Designing a minibinder against a Fibrobacter protein

The target was a major paralogous domain-containing protein from Fibrobacter. Its site consisted of strands and loops bordered by helices, with hydrophobic patches set among charged residues.

Target sequence: MNRTFAILALLALSFAINACDSNSEVGTMTDSRDGQTYRTVKIGEQVWMAENLNFKTDSSWCYKDEESNCQKYGRLYSWNAARGACPADWHLPSKAEFETLFRAVGGTQDKENEKKWMGAGTKLKSTSGWESSAKGLAFGLALAMPAHIKSKDGLKNLSDLSISSNGTDDYSFTALPAGIKEVYYNYEGFYAEFWSSTEVNSEFANNAEAYKLHLVSPTKTAVLNGTFKEFGLSVRCVRD

The starting design, a helical minibinder of 78 residues: SIPDAVIEYLKDPGNVAKLAAEHALQPKESRERIVDFIVAIAPEHRANSDNKEDFALLLRVYRDLETIDLVAQEKEDA

A model of the two together, with the target as the first chain:
Amino acid sequence: MNRTFAILALLALSFAINACDSNSEVGTMTDSRDGQTYRTVKIGEQVWMAENLNFKTDSSWCYKDEESNCQKYGRLYSWNAARGACPADWHLPSKAEFETLFRAVGGTQDKENEKKWMGAGTKLKSTSGWESSAKGLAFGLALAMPAHIKSKDGLKNLSDLSISSNGTDDYSFTALPAGIKEVYYNYEGFYAEFWSSTEVNSEFANNAEAYKLHLVSPTKTAVLNGTFKEFGLSVRCVRD
Amino acid sequence: SIPDAVIEYLKDPGNVAKLAAEHALQPKESRERIVDFIVAIAPEHRANSDNKEDFALLLRVYRDLETIDLVAQEKEDA
């Protein structure tokens, strides 16, 4: 009887320890400034928000100015707003911190174009919400289809192409296709873009651009490239 | 000017469709140069509020060409 209880206790302890060491090291945090709660996730050595920031600031927007889109996607921020938007103990990720994320999910940097991180995008995208039709980027995407799909009349039926664009979300990063604000709002269902804290160094510019993560529906690739600081992009905070 | 001529060309949806079709057939290096050219003329139209629609047009074309490049790259690597 004592040996049986000791064995069961050791098994229960081992199970509890293994449950604590699960790959899904998920948590939550609450932004004390507005009481909003965000899921968090550990990926490699980093802890990321697993939801887009929704803290209201000047120069931030809900997609198409609809509050329901803030609830669905979080807010879109200008770069200057994004720099100060993360709560205490969290910060706007640098370009290098995004690169660390891509390596942790098994992405590989393209040797000829260092902005491109092959395979990282599909690991970060949500499993739903990404447009699978050619409709939103229809003409350009259909034209970029593999050459063996193109025929002499390959442009005839571009709208009939169905492209699966959802990610695998293997690490619970859950990047949503929130779209962006440029001159106008655009690309809901097709783009996820996230500010980094890293400026684009340009000798001929007046510091007009900053680096951002770009995810687009039909590809598995993550791209780190520049865009204009006044545009509205999502923010994903990383813990200090 | 050359930037103005490019804008007028791109205002015709038939020309955008033709550009996208020809772009998809180009080698990787040529595709990247075309995208870089579009990006190079965009700042001129960004700073001028009277050119808001032209800037929006350039952004849309740039986004389509960028996506084509990424899809084409993945096919070439497969």

Every structure and binding outcome here came from prediction, and none was measured. Each candidate was built from and compared with the baseline, meaning the best design up to that point. Residues numbered up to 78 below are the binder's, and those above 100 are the target's.

The first candidate changed E to Q at position 74, in helix 4, and predicted binding was greatly impaired. E74 had rested against target T219 and K220, hydrogen bonding to the T221 side chain and the backbone of K220 and T221. With glutamine, the binder could not be placed reliably. The two side chains are similar in size, which suggested that the negative charge mattered.

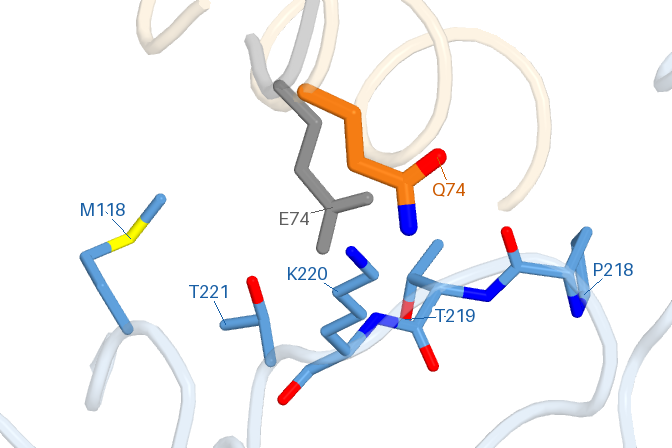
E to Q at position 74, overlaid on the baseline pose near target T219, K220 and T221, with the old side chain gray, the new one orange and target residues blue. Only one of the repeated predictions is pictured each time, with dashes for its possible hydrogen bonds; only those that persist from model to model count as bonds in the text.

Introducing L to N at position 59 and E to N at position 74, both in helix 4, decreased predicted affinity. L59 had touched target E182 and F231, whereas N59 reached only F231. N74 kept just a hydrogen bond to T221. Either loss could have contributed, and the contacts did not explain why this pair fared better than Q74 alone.

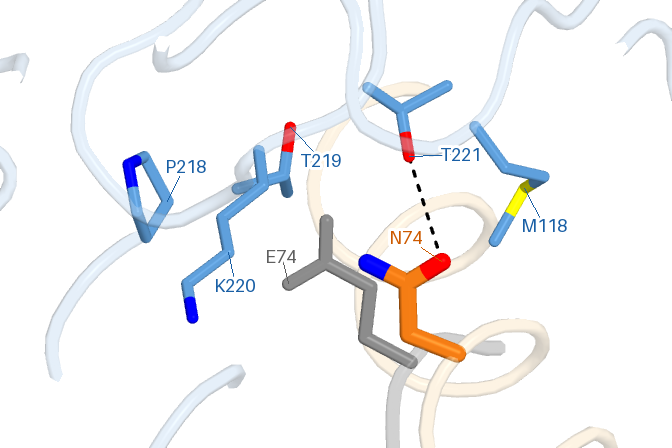
E to N at position 74, beside target T219, K220 and T221.

The prediction for L to Y at position 59 with T to Y at position 67 was a large loss of binding. These helix 4 residues had fitted against the target, L59 at E182 and F231 and T67 at P218, and the candidate had no dependable pose. One or both rings may have been too bulky.

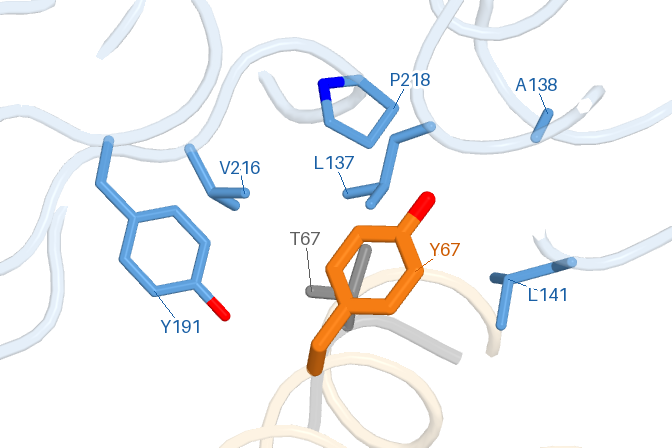
T to Y at position 67, with target L137, L141, Y191 and P218.

Swapped into the baseline, E to Y at position 32 in helix 3 and A to L at position 56 in helix 4 sharply impaired modelled binding. Y32 hydrogen bonded to target K116, which E32 had only grazed, and L56 added E182 to alanine's contacts with V183 and Y184. However, the binder shifted, separating its K28 from target D110, F55 from V183 and L59 from E182. The larger side chains may have gained contacts at the expense of the overall fit.

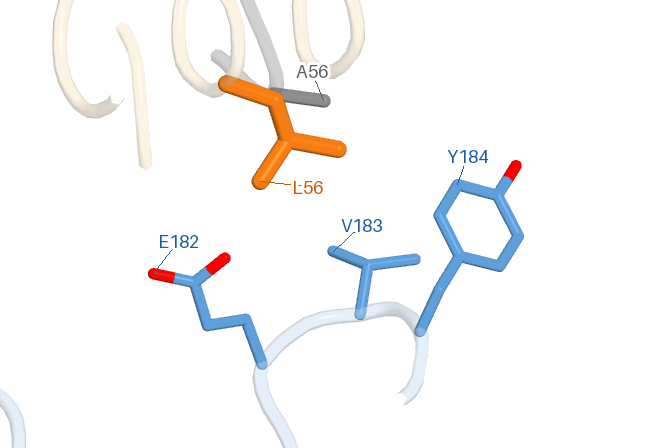
A to L at position 56, with target E182, V183 and Y184.

Modelling R to Y at position 63 with E to D at position 74 gave much weaker binding. R63, in helix 4, had formed salt bridges with target E182 and E193 while lying against Y187 and Y191. Tyrosine could not supply that charge, and aspartate shortened the reach of position 74. No reliable complex emerged, and this candidate alone could not separate the two effects.

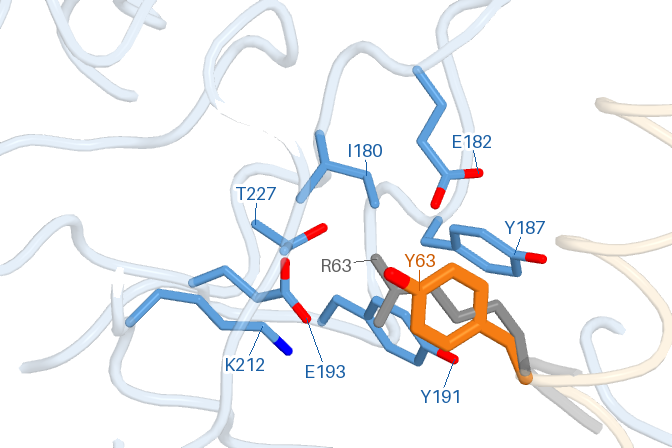
R to Y at position 63, overlaid on the baseline pose among target E182, Y187, Y191 and E193.

Changing K to A at position 75, near the end of helix 4, increased predicted affinity. K75 had brushed target M145 and P146, and A75 only brushed I149, so direct contacts explained little. Removing a long, charged side chain from beside hydrophobic residues may have helped. This candidate became the baseline.

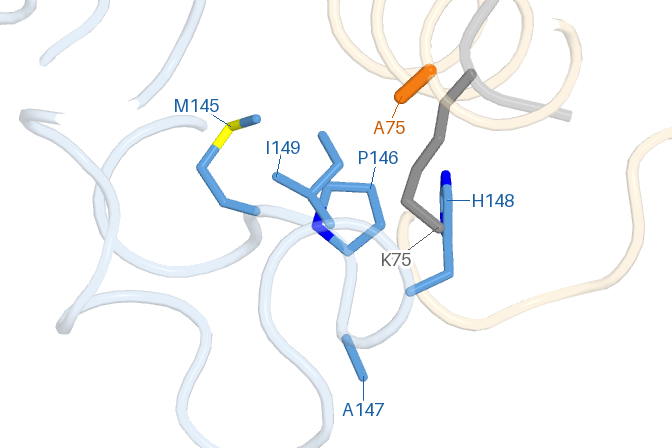
K to A at position 75, near target M145, P146 and I149.

For R to L at position 46 with E to L at position 76, the computed result was a large loss. In helix 3, L46 kept arginine's contact with target F228 and added F231, but gave up the salt bridge to E230. In helix 4, L76 skimmed target K152, where glutamate had had no steady partner. The binder also moved and lost its K28 bridge to target D110. The missing E230 pairing was a plausible cause, though it was not tested alone.

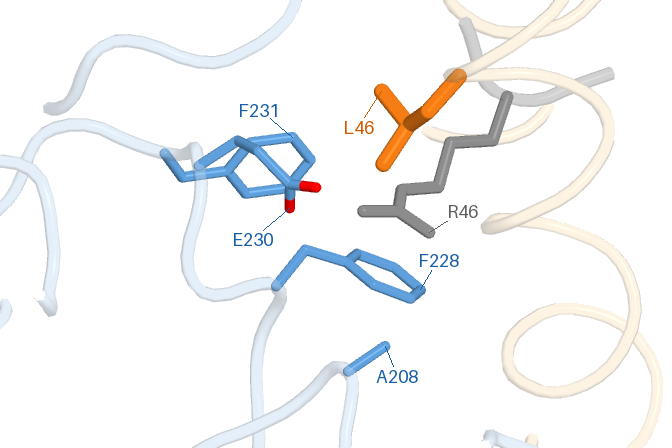
R to L at position 46, with target F228, E230 and F231.

Placed in the baseline, I to D at position 68 severely weakened predicted binding. I68, in helix 4, had nestled against target L141, and with aspartate the binding pose became uncertain. A likely reason was the cost of stripping water from a carboxylate to set it against a hydrophobic surface.

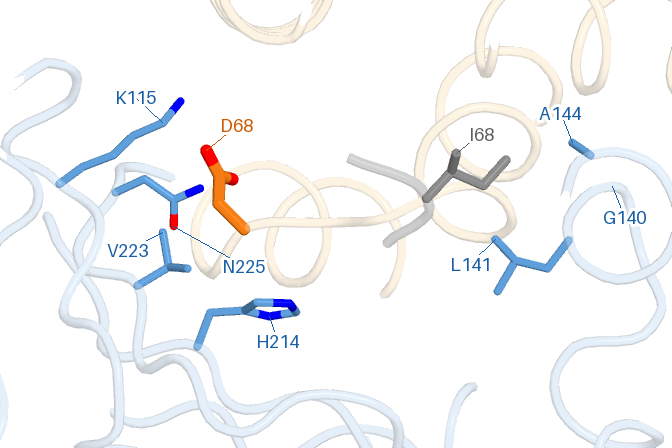
I to D at position 68, overlaid on the baseline pose near target G140, L141 and A144.

With E to D at position 74 alone, modelled binding was about the same. D74 lost glutamate's bonds to target T221, but hydrogen bonded to T219 and still held the K220 backbone. Alongside the glutamine and asparagine results, this suggested that charge mattered more than length. It also pointed to Y63 as the trouble in the earlier pair, although that pair lacked A75. The baseline kept E74.

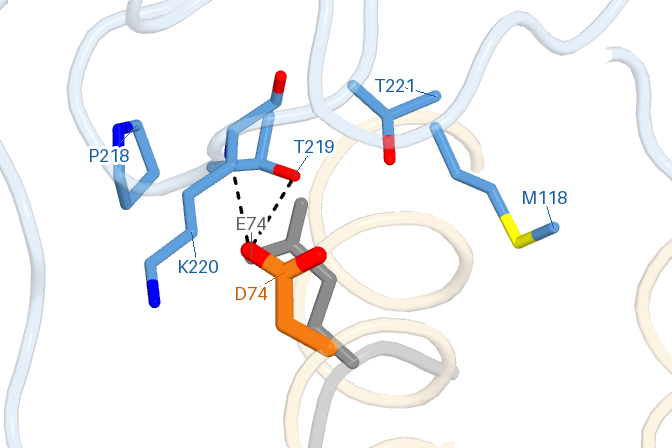
E to D at position 74, beside target T219, K220 and T221.

Introducing E to Q at position 32 and E to K at position 53 lowered expected affinity. In this baseline, E32 had a hydrogen bond to target N113 and a salt bridge to K116, and Q32 held neither. In helix 4, E53 had hydrogen bonded to and leaned on target Y184, which K53 hardly reached. Binder D36 also lost its bridge to target K115. Either mutation could have been responsible.

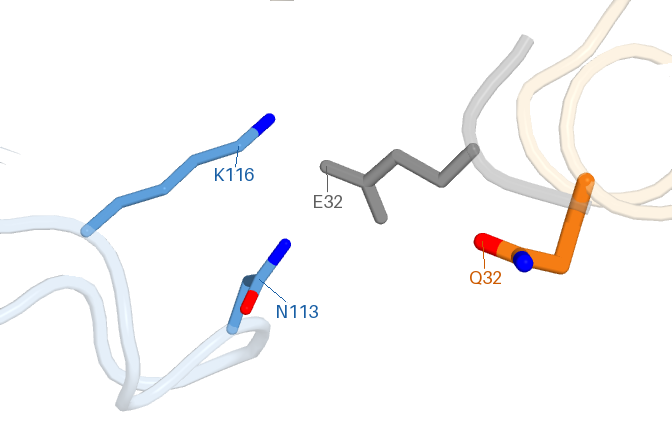
E to Q at position 32, with target N113 and K116.

The predicted call for F to D at position 55 with R to K at position 63, both in helix 4, was a loss. F55 had sat against target V183, F228 and F231, while D55 kept only slight contact with V183, and the pose shifted. K63 preserved the salt bridges to E182 and E193. That made the lost aromatic packing the likelier cause, though neither mutation was isolated.

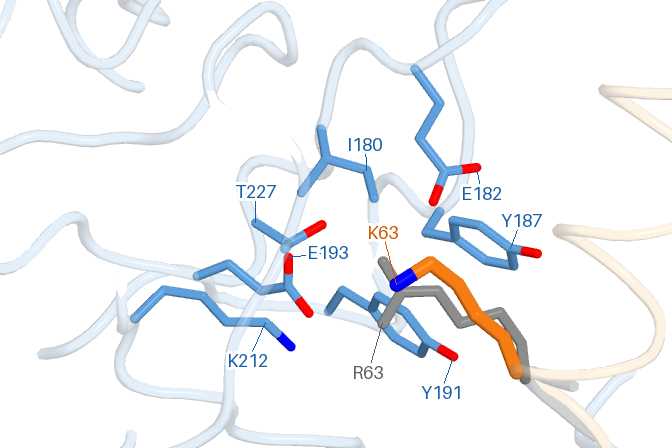
R to K at position 63, among target E182, Y187, Y191 and E193.

Swapping in L to A at position 59 and R to P at position 63 greatly impaired computed binding. No trustworthy pose remained. Alanine removed most of the side chain that had met target E182 and F231, while proline removed the charge paired with E182 and E193. Lacking a backbone NH, proline may also have disrupted helix 4.

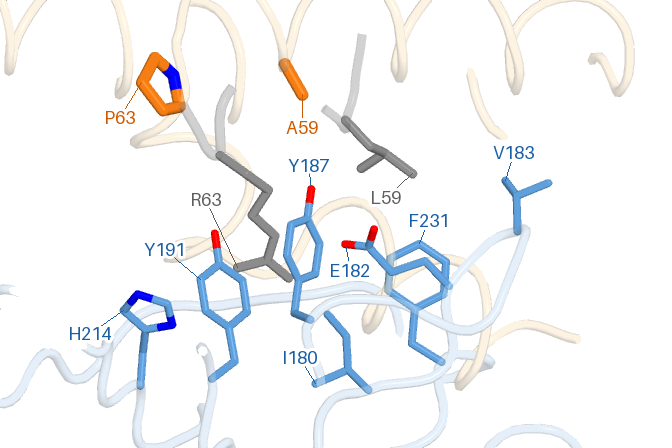
R to P at position 63 and L to A at position 59, overlaid on the baseline pose near target E182, Y187, Y191 and F231.

Modelling A to L at position 20 in helix 2 with V to Y at position 39 in helix 3 gave greatly improved binding. Position 20 merely traded a faint contact with target A144 for one with G140. V39 had had no steady partner, but Y39 lay against target E209 and F228 and hydrogen bonded to E209 and the G226 backbone. Its ring and hydroxyl seemed to suit this mixed surface, although L20 may have contributed. Both mutations joined the baseline.

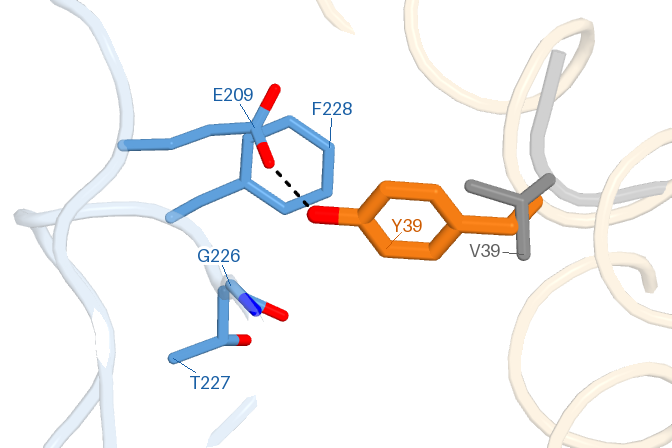
V to Y at position 39, with target E209, G226 and F228.

Introducing L to F at position 20 and E to D at position 66 decreased predicted affinity steeply. F20 settled against target A144, where L20 had only grazed G140. In helix 4, D66 lost glutamate's hydrogen bond to target N225, perhaps because it was one carbon shorter. The binder shifted as well, and its E32 lost a hydrogen bond to target N113. Added bulk, lost reach or both could have been at work.

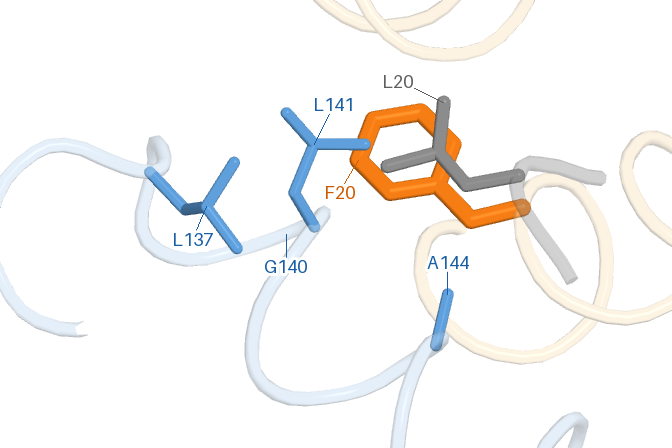
L to F at position 20, near target G140, L141 and A144.

The computed call for A to L at position 72, in helix 4, was a loss of binding. A72 had lightly touched target A144, and L72 did no more with L161. Elsewhere, binder E32 lost its packing with target N113, and D36 its bridge to K115. The local contacts gave no clear explanation, though the larger side chain may have disturbed the fit indirectly.

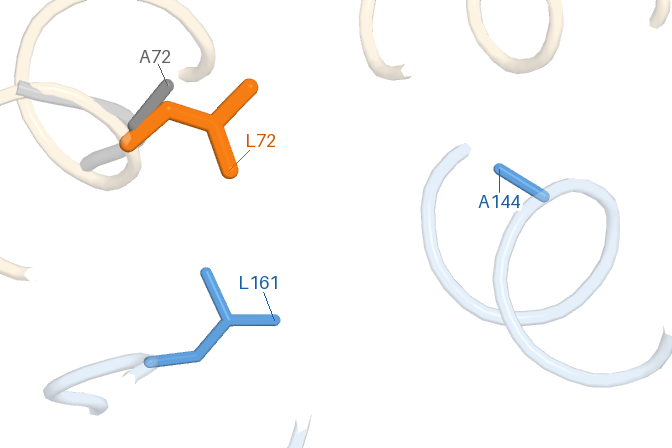
A to L at position 72, with target A144 and L161.

Added to the baseline, E to K at position 29 and P to R at position 43, both in helix 3, boosted predicted binding. Position 29 had no stable target contact before or after. R43 kept proline's contact with target F228 and added a salt bridge to E209, while binder Y39 lost its bond to the G226 backbone. The new charge pair and removal of a helical proline were plausible benefits, but K29 could not be ruled out. Both were carried forward.

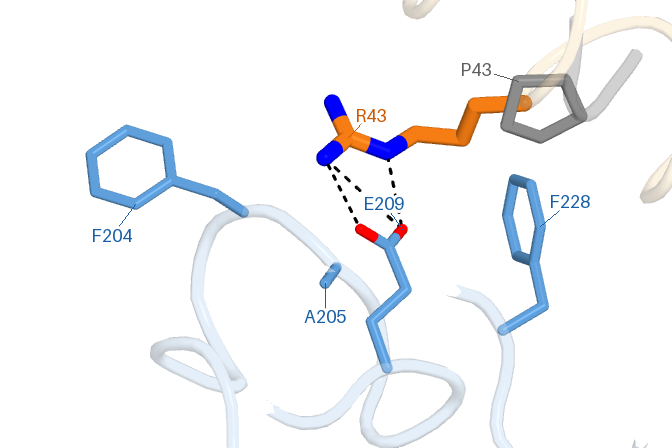
P to R at position 43, near target E209 and F228.

With L to G at position 25 in helix 2 and K to R at position 28 in helix 3, modelled binding was essentially unaltered. Position 25 made only glancing contacts around target H148 in either form. R28 kept lysine's salt bridge to target D110 but not the one to E112. This region appeared tolerant, unless the effects cancelled, and the baseline stayed as it was.

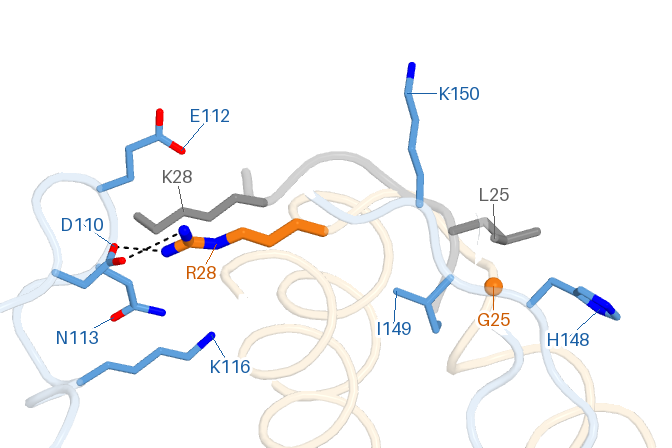
K to R at position 28 and L to G at position 25, with target D110, E112, K116 and H148.

The best design overall carried A to L at position 20, E to K at position 29, V to Y at position 39, P to R at position 43 and K to A at position 75. It was predicted to bind far better than the start, with a confidently modelled interface.

Final sequence: SIPDAVIEYLKDPGNVAKLLAEHALQPKKSRERIVDFIYAIAREHRANSDNKEDFALLLRVYRDLETIDLVAQEAEDA

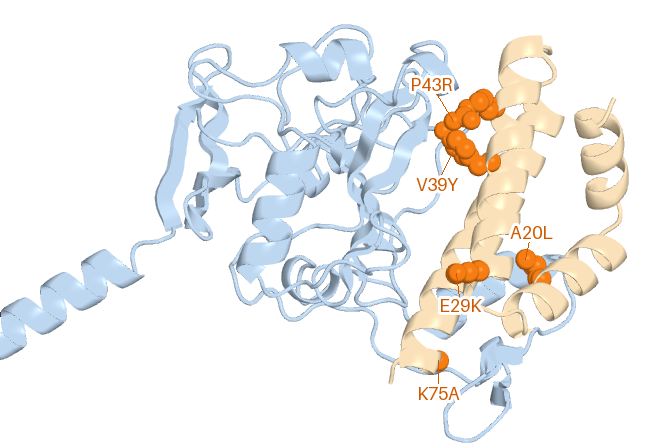
The whole final complex, with the target pale blue, the binder pale orange and side chains that differ from the start as orange spheres.

The predictions favored an interface carried by helix 4. Its hydrophobic contacts were F55 against target V183, F228 and F231, L59 against F231, and I68, which met L158 in the final model. Its polar contacts called for a positive side chain at 63 facing target E182 and E193, and an acid of either length at 74 beside T219 to T221. Glutamates at 53 and 66 reached target Y184 and N225, and alanine was preferred at 72 and 75.

On helix 3, the predictions favored tyrosine at 39 and arginines at 43 and 46, all lying against target F228 while bonding to E209 or E230. A positive residue at 28 met target D110, and acids at 32 and 36 met K116 and K115. Many preferences on both helices rested on paired mutations and so were tentative. The clearest things to avoid were glutamine at 74, aspartate at 68 and leucine at 72. The pairs also argued against tyrosine or proline at 63, aspartate at 55 and extra bulk at 56, 59 or 67.